Biochemist: The target is an ArpU family transcriptional regulator from an unclassified Paenibacillus, possibly just one domain of it, and the binder is a nanobody.

Target: MVIKKVLPEIDVKAISSVMSEIFKQYVICKCTVSNPDREQYQRDVESAVNLLADEEKDLITHKFMVSEYIKDYQVYNFMIDPPISKDTFMKIRASAFYKLAILFQERGILQL

Starting nanobody: QVQLQESGGGLVQAGGSLRLSCAASGNIFNIIFAGWYRQAPGKERELVAGIFDEGSTLYADSVKGRFTISRDNAKNTVYLQMNSLKPEDTAVYYCAVTRFEGPGSPSLKEYWGQGTQVTVSS

Backbone model:
Amino acid sequence: MVIKKVLPEIDVKAISSVMSEIFKQYVICKCTVSNPDREQYQRDVESAVNLLADEEKDLITHKFMVSEYIKDYQVYNFMIDPPISKDTFMKIRASAFYKLAILFQERGILQL
Amino acid sequence: QVQLQESGGGLVQAGGSLRLSCAASGNIFNIIFAGWYRQAPGKERELVAGIFDEGSTLYADSVKGRFTISRDNAKNTVYLQMNSLKPEDTAVYYCAVTRFEGPGSPSLKEYWGQGTQVTVSS
């Protein structure tokens, strides 16, 4: 079995809508009565996120894994301690999204 | 603005070992991922092994337990130790890195080496 290749020169903006949809579905799966498929999806998302660096995991967890209504500035100003700049937030998110694109493809969650 | 130079390829008998090296130069800050890819004739290029800037690694199932990726930050070099080589490992192996370019578009860019041939004879 060959790992699906990462597309060359992937722009984080090109994958941001896909990541938003994946985490929206994750939140739905956590908040509803589960079945084996939803439990597997939840485990696959969580296992990928757990492989991120600590600051990436912190950002992804606060921004995407609790509620779909959290705004970026709430995360970088108030939920991350110490606060980080918007530019630092964007770099950490880009790194996290790149890693997750690879990991989600391996888990069959994402096709690029 | 990143240049990659692979070395260490060649001809080896099945069961043998090779170590590939990928030396990076230029604007090497903000590299978030380095990987080894391979492409056999008539096949799609595939990720073989990768290492993230914080040190975590991933491997294709076909090479787990046989290949090891590692990094020497002082030399800006990524290595692929390939053990227990099989004829199906025959391919051109490419080193690539992904760099965060800043908040503009594109925010990520991949830089590729020229490739090094690995041939495993039966």

Where is the site?

Structural biologist: It centers on the target's helical stretch from Asp87 to Glu106, along with its N-terminal loop and the region around Ala53. Numbering runs sequentially along each chain, not by an antibody scheme. All the complexes are models, and the binding outcomes are predicted from them rather than measured.

Biochemist: The first step makes two CDR3 substitutions, Pro103Gln and Glu110His. Pro103 rests on the target's Met90, while Glu110 touches Pro8 and hydrogen-bonds to Tyr98. What happens?

Structural biologist: The predicted effect is negative, so the starting design remains the baseline, the best so far. No reliable pose emerges, and either substitution could be responsible.

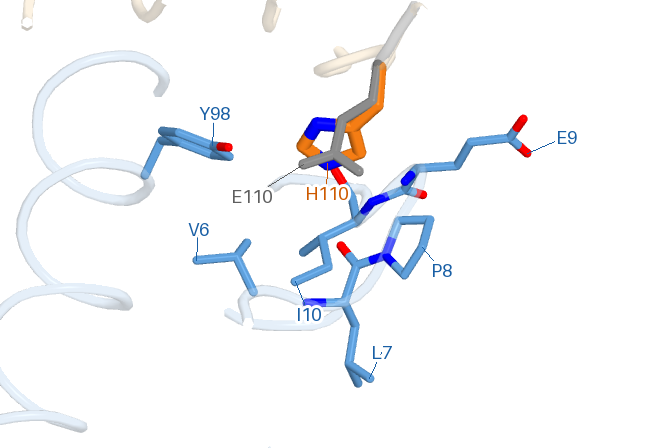
Glu110His overlaid on the earlier pose near Pro8 and Tyr98, with the old side chain gray, the new one orange and target residues blue. Only one of the repeated predictions is pictured each time, with dashes for its possible hydrogen bonds; the description keeps to bonds found in a majority of the models.

Biochemist: What about Asp53Glu with Ser107Pro? Asp53, in CDR2, forms a salt bridge with the target's Lys99 near the like-charged Glu56. Ser107, in CDR3, grazes Asp11, Val12 and Ala94.

Structural biologist: That is computed to be strongly unfavorable, with no dependable pose. The longer acid may fit poorly, or proline may distort the loop.

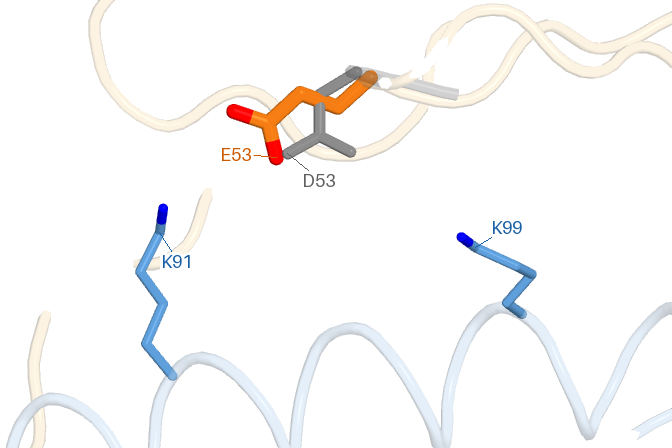
Asp53Glu with the target's Lys91 and Lys99.

Biochemist: And Phe33Leu with Glu110Tyr? Phe33, in CDR1, lies against the target's Tyr98 and Ile102, and Glu110 meets Pro8 and Tyr98.

Structural biologist: The predicted effect is strongly negative, and the binder's placement is uncertain. Altering two partners of Tyr98 at once may be too disruptive.

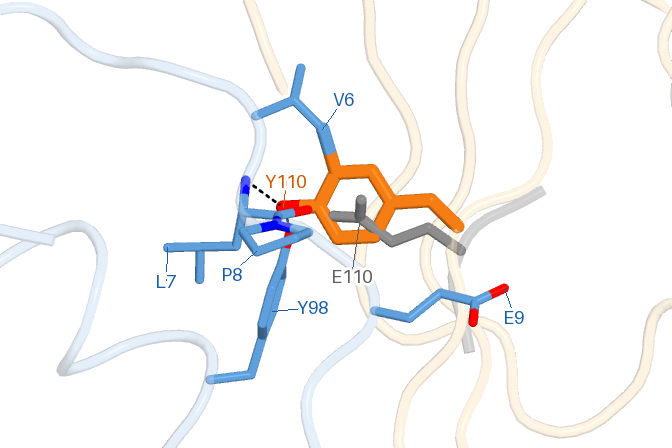
Glu110Tyr near the target's Pro8 and Tyr98.

Biochemist: Next is Glu54Ser in CDR2. The glutamate touches the target's Ala53 and forms a salt bridge with Lys99.

Structural biologist: This is computed to be favorable and becomes the baseline. Serine keeps the Ala53 contact without the bridge. The binder's Leu58 now reaches Ile102, though its Asn30 and Ser105 lose hydrogen bonds. With Asp53 already pairing with Lys99, a second acid may be a burden near the target's Glu56.

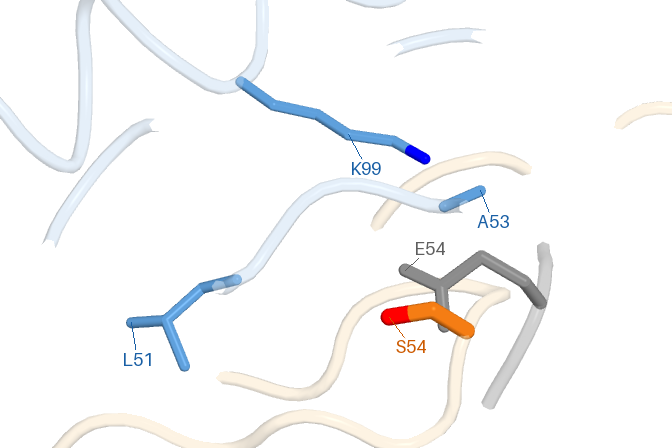
Glu54Ser with the target's Leu51, Ala53 and Lys99.

Biochemist: How does Phe33His fare, replacing the ring that sits on the target's Tyr98 and Ile102?

Structural biologist: Its predicted effect is strongly negative. Histidine touches both residues, but the binder's contacts with the N-terminal loop rearrange. This greasy patch probably prefers phenylalanine to a smaller, polar ring.

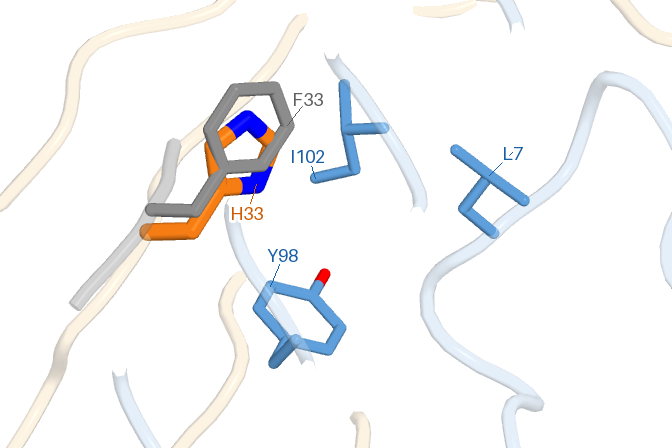
Phe33His with the target's Leu7, Tyr98 and Ile102.

Biochemist: Then come Gly104Tyr and Pro106Tyr in CDR3. Gly104 has no consistent partner, and Pro106 only brushes the target's Met90 and Ala94.

Structural biologist: The pair is computed to be favorable, and both join the baseline. Tyr106 lies against Met90 and Lys91, and the binder's Pro103 gains a backbone hydrogen bond to Lys91. Tyr104 makes no lasting contact. The ring at 106 plausibly helps by covering those long side chains, although neither substitution is isolated.

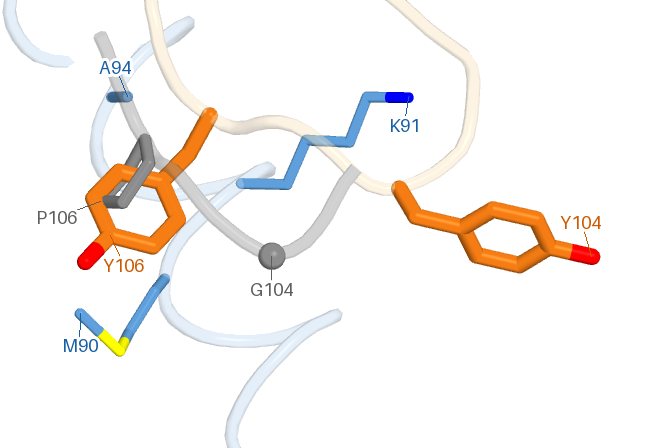
Pro106Tyr and Gly104Tyr with the target's Met90, Lys91 and Ala94.

Biochemist: What does Leu108Tyr do? This CDR3 leucine sits against the target's Ala94 and Tyr98.

Structural biologist: The predicted effect is negative, so leucine stays. Tyrosine keeps Tyr98 but trades Ala94 for Pro8, and Pro103 loses its bond to Lys91. The ring may be the wrong shape to nestle against the helix.

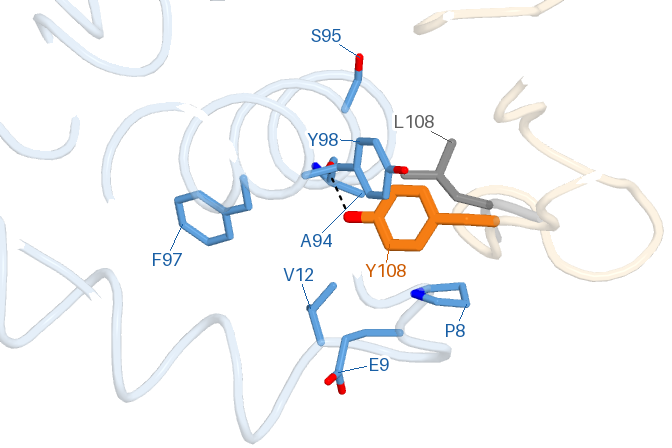
Leu108Tyr near the target's Pro8, Ala94 and Tyr98.

Biochemist: And Leu58Ile with Leu108Ala? Leu58, in CDR2, now leans on the target's Glu106, and Leu108 on Ala94 and Tyr98.

Structural biologist: Together they are computed to be highly unfavorable. Ile58 keeps Glu106, but Ala108 touches only Tyr98. The pose shifts, costing hydrogen bonds to the target's Lys91 and Tyr98. Alanine may leave a gap, though the blame cannot be divided.

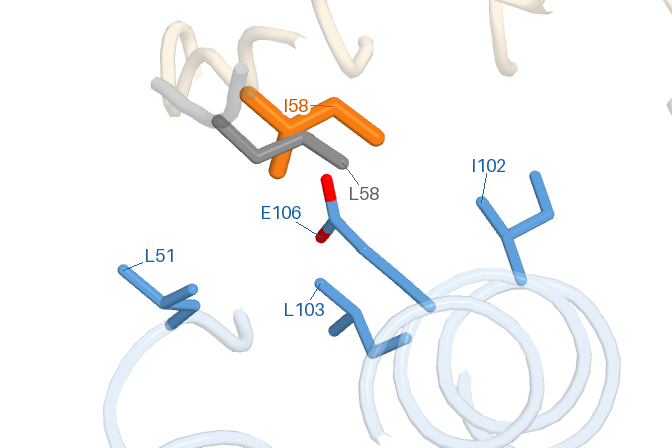
Leu58Ile near the target's Ile102 and Glu106.

Biochemist: Take Ile32Glu with Leu58His. Ile32, in CDR1, contacts the target's Ser95 and Tyr98, while Leu58 contacts Glu106.

Structural biologist: The predicted effect is strongly negative, without a trustworthy pose. Both swap a hydrophobic side chain for a polar one, which may be costly to bury.

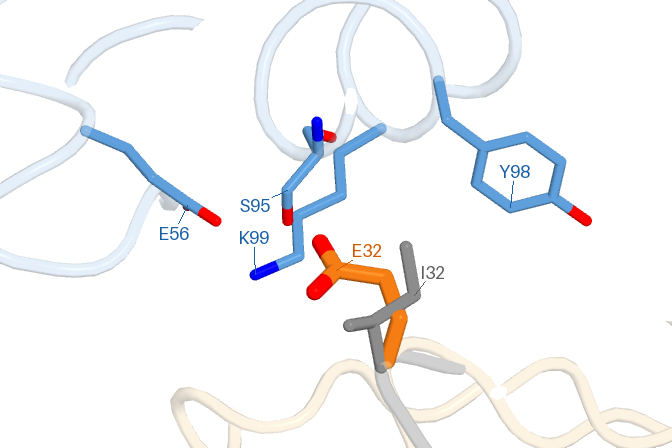
Ile32Glu overlaid on the earlier pose near the target's Ser95 and Tyr98.

Biochemist: What of Lys109Ser with Glu110His, in CDR3? Lys109 has no regular partner, and Glu110 hydrogen-bonds to the target's Tyr98.

Structural biologist: They are computed to be very unfavorable, and no clear pose forms. Histidine at 110 again accompanies a setback, which casts suspicion on it without isolating it.

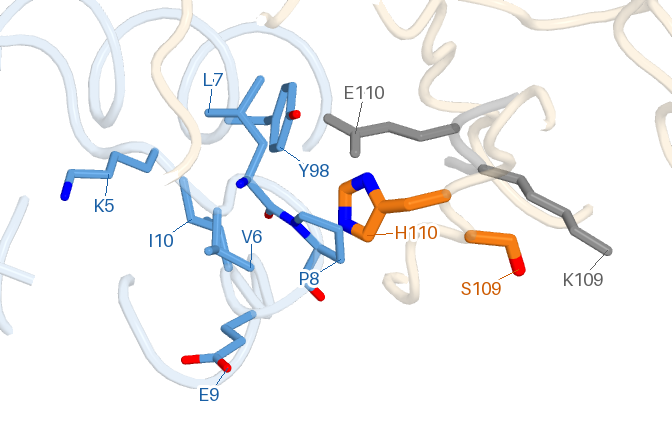
Glu110His and Lys109Ser near the target's Leu7, Pro8 and Tyr98.

Biochemist: Now Tyr106Leu with Glu110Asn. The tyrosine covers the target's Met90 and Lys91, and the glutamate bonds to Tyr98.

Structural biologist: Here the predicted effect is strongly negative. Leu106 keeps both partners. Asn110 touches Leu7 and bonds to the backbone of Leu7 and Pro8, but gives up Tyr98. The new bonds may not repay that loss, or leucine may cover the helix less well.

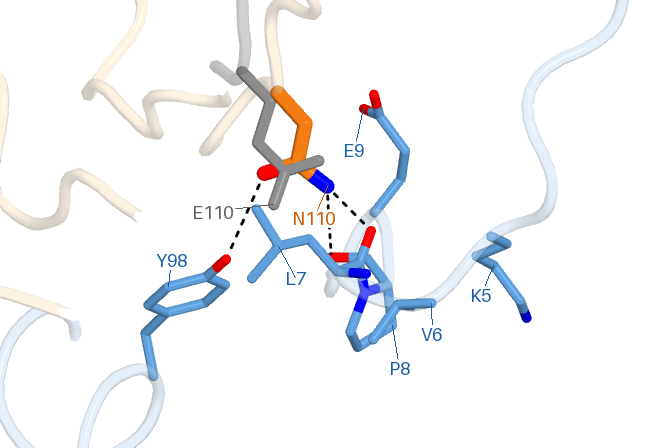
Glu110Asn near the target's Leu7, Pro8 and Tyr98.

Biochemist: How about Ile32Lys with Leu108Val? Both original residues touch the target's Tyr98, with Ile32 also on Ser95 and Leu108 on Ala94.

Structural biologist: That is computed to be highly unfavorable, leaving the pose unresolved. Lysine brings charge to a packed spot and valine has less reach, so either could disturb the fit around Tyr98.

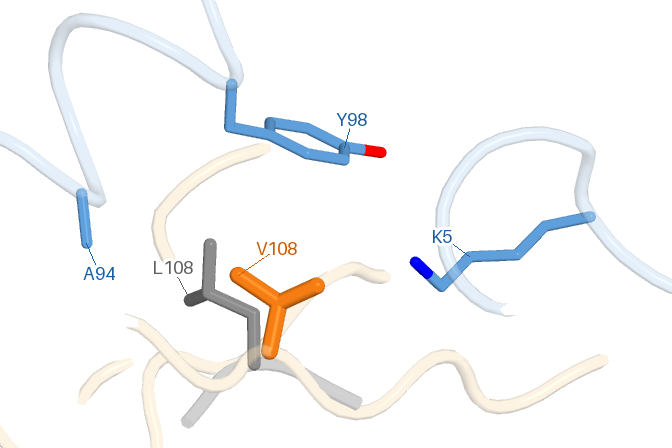
Leu108Val overlaid on the earlier pose with the target's Lys5, Ala94 and Tyr98.

Biochemist: And Phe52Arg in CDR2, where the ring lies on the target's Lys99 and Leu103?

Structural biologist: The predicted effect is strongly negative. The binder adopts a different pose, with arginine forming a salt bridge to the target's Asp58, touching His62 and Met79, and bonding to the Met79 backbone. A positive charge probably suits neither Lys99 nor Leu103 at the original spot.

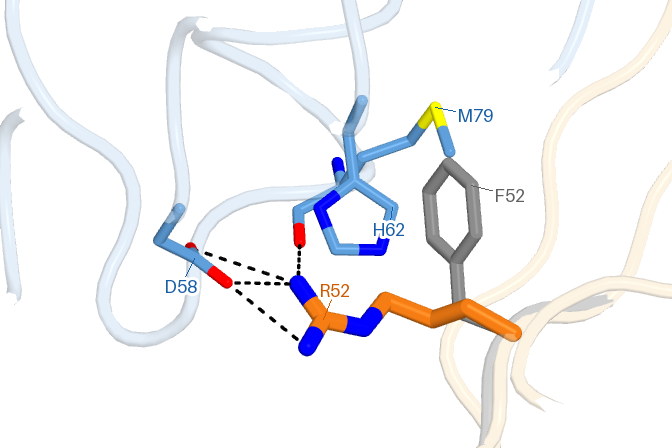
Phe52Arg with the target's Asp58, His62 and Met79, the old binder overlaid on the new pose.

Biochemist: In CDR3, what about Phe100Ser with Gly102Asn? Phe100 spans the target's Lys91, Ala94 and Ser95, while Gly102 skims Lys91.

Structural biologist: The pair is computed to be unfavorable. Ser100 hardly reaches Lys91, Asn102 finds no stable partner, and Pro103 loses its backbone bond. The missing ring is a likely cause, though replacing glycine could also strain the loop.

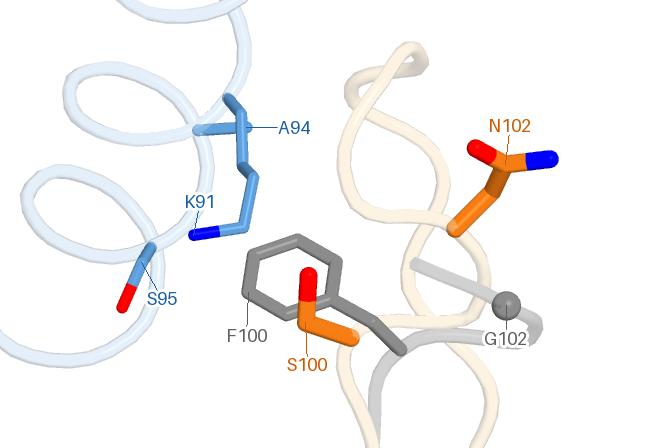
Phe100Ser and Gly102Asn with the target's Lys91, Ala94 and Ser95.

Biochemist: Next, Ile32Gly with Pro103Trp. Ile32 sits on the target's Ser95 and Tyr98, and the Pro103 backbone bonds to Lys91.

Structural biologist: The predicted effect is heavily negative, with no convincing pose. Glycine removes the side chain that made those contacts, and tryptophan may reshape CDR3.

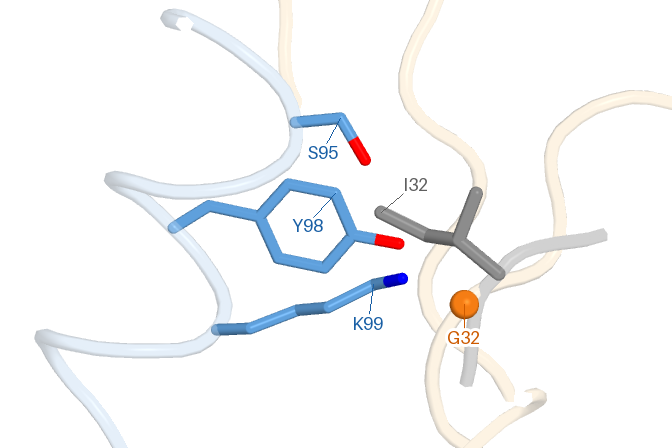
Ile32Gly with the target's Ser95, Tyr98 and Lys99.

Biochemist: What does Ile32Phe do by itself, at that same spot on the target's Ser95 and Tyr98?

Structural biologist: It is computed to be strongly unfavorable, and the binder has no well-defined placement. Phenylalanine is hydrophobic too, so this position seems to need isoleucine's size and shape as well as its greasiness.

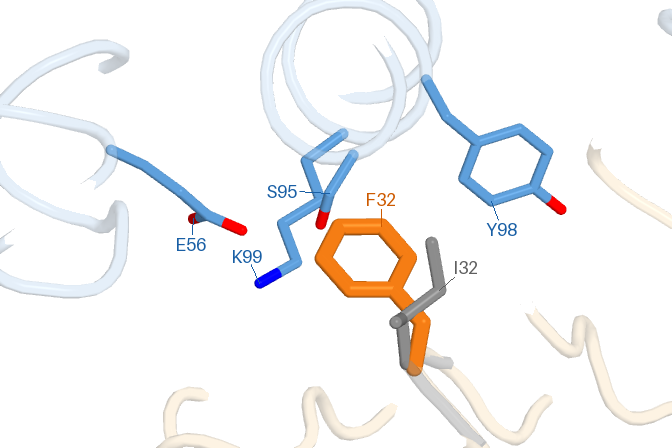
Ile32Phe overlaid on the earlier pose near the target's Ser95 and Tyr98.

Biochemist: And Leu108Pro alone, replacing the leucine on the target's Ala94 and Tyr98?

Structural biologist: Its predicted effect is negative. Proline retains only Tyr98. The binder's Tyr106 gains a hydrogen bond to Asp87, but Phe100 lets go of Lys91. Leucine's shape and reach may help seat the whole loop.

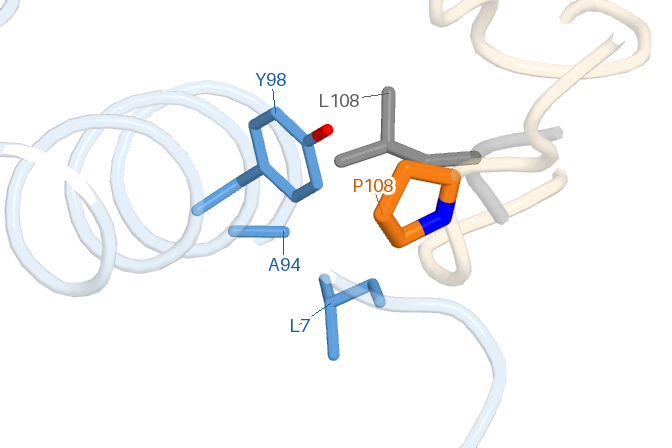
Leu108Pro with the target's Leu7, Ala94 and Tyr98.

Biochemist: Then there is Ser56Gly with Leu58Val, in CDR2. Ser56 grazes the target's Leu51, and Leu58 rests on Glu106.

Structural biologist: This step is computed to be favorable and gives a new baseline. Gly56 still only grazes Leu51, while Val58 meets both Ile102 and Glu106. The binder's Phe52 adds Ile102, Ser54 bonds to the Leu51 backbone, and framework Tyr37 touches Lys5. Smaller side chains may let CDR2 settle closer, but neither substitution can take the credit alone.

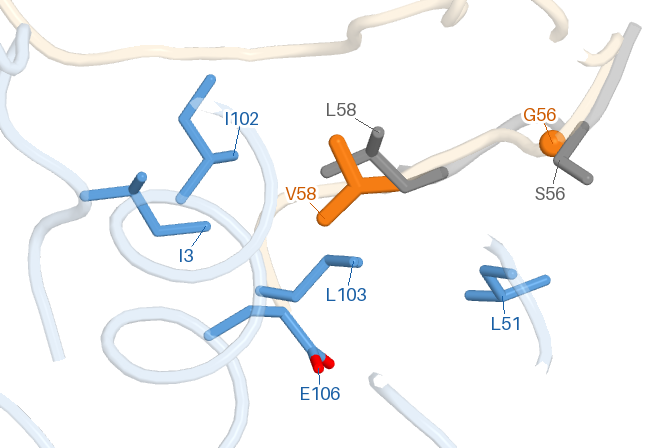
Leu58Val and Ser56Gly near the target's Leu51, Ile102 and Glu106.

Biochemist: Which design is best overall?

Structural biologist: That one, carrying Glu54Ser, Ser56Gly, Leu58Val, Gly104Tyr and Pro106Tyr. Its predicted binding is far better than the starting design's, and its interface is modeled with confidence.

Final nanobody: QVQLQESGGGLVQAGGSLRLSCAASGNIFNIIFAGWYRQAPGKERELVAGIFDSGGTVYADSVKGRFTISRDNAKNTVYLQMNSLKPEDTAVYYCAVTRFEGPYSYSLKEYWGQGTQVTVSS

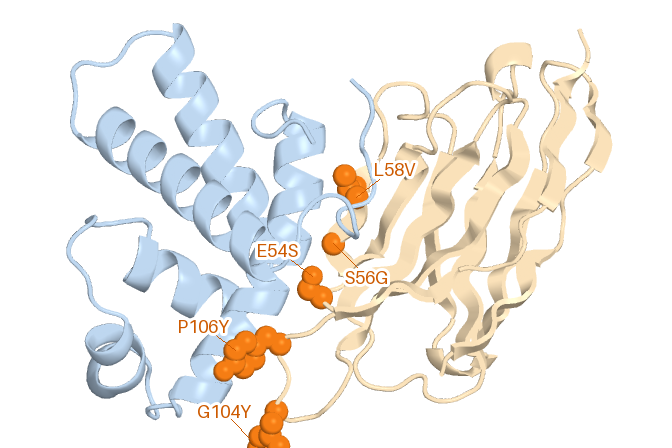
The whole final complex, with the target pale blue, the binder pale orange and side chains that differ from the start as orange spheres.

Biochemist: So what does this target want from a binder?

Structural biologist: The predictions favor hydrophobic coverage of its helical face, centered on Tyr98. The binder's Ile32, Phe33 and Leu108 surround that ring, while Thr98 and Glu110 hydrogen-bond to it. Aromatic Phe100 and Tyr106 cover the stretch from the target's Met90 to Ser95, and Phe52 covers Lys99, Ile102 and Leu103.

In CDR2, they favor keeping acidic Asp53 opposite the target's Lys99 and placing a small, neutral residue at 54, with glycine at 56 and valine at 58 as a pair. The framework also contributes, with Glu44 and Lys64 forming salt bridges to the target's Lys4 and Glu106, and Tyr37, Leu47 and Trp112 holding its N-terminal loop.

They argue against a polar ring at binder position 33, a positive charge at 52, and added bulk at 32 or 108, where smaller residues also fare poorly. Glu110 looks worth keeping, although it never changes alone. A new salt bridge or hydrogen bond does not by itself improve predicted binding when the fit along the helix suffers.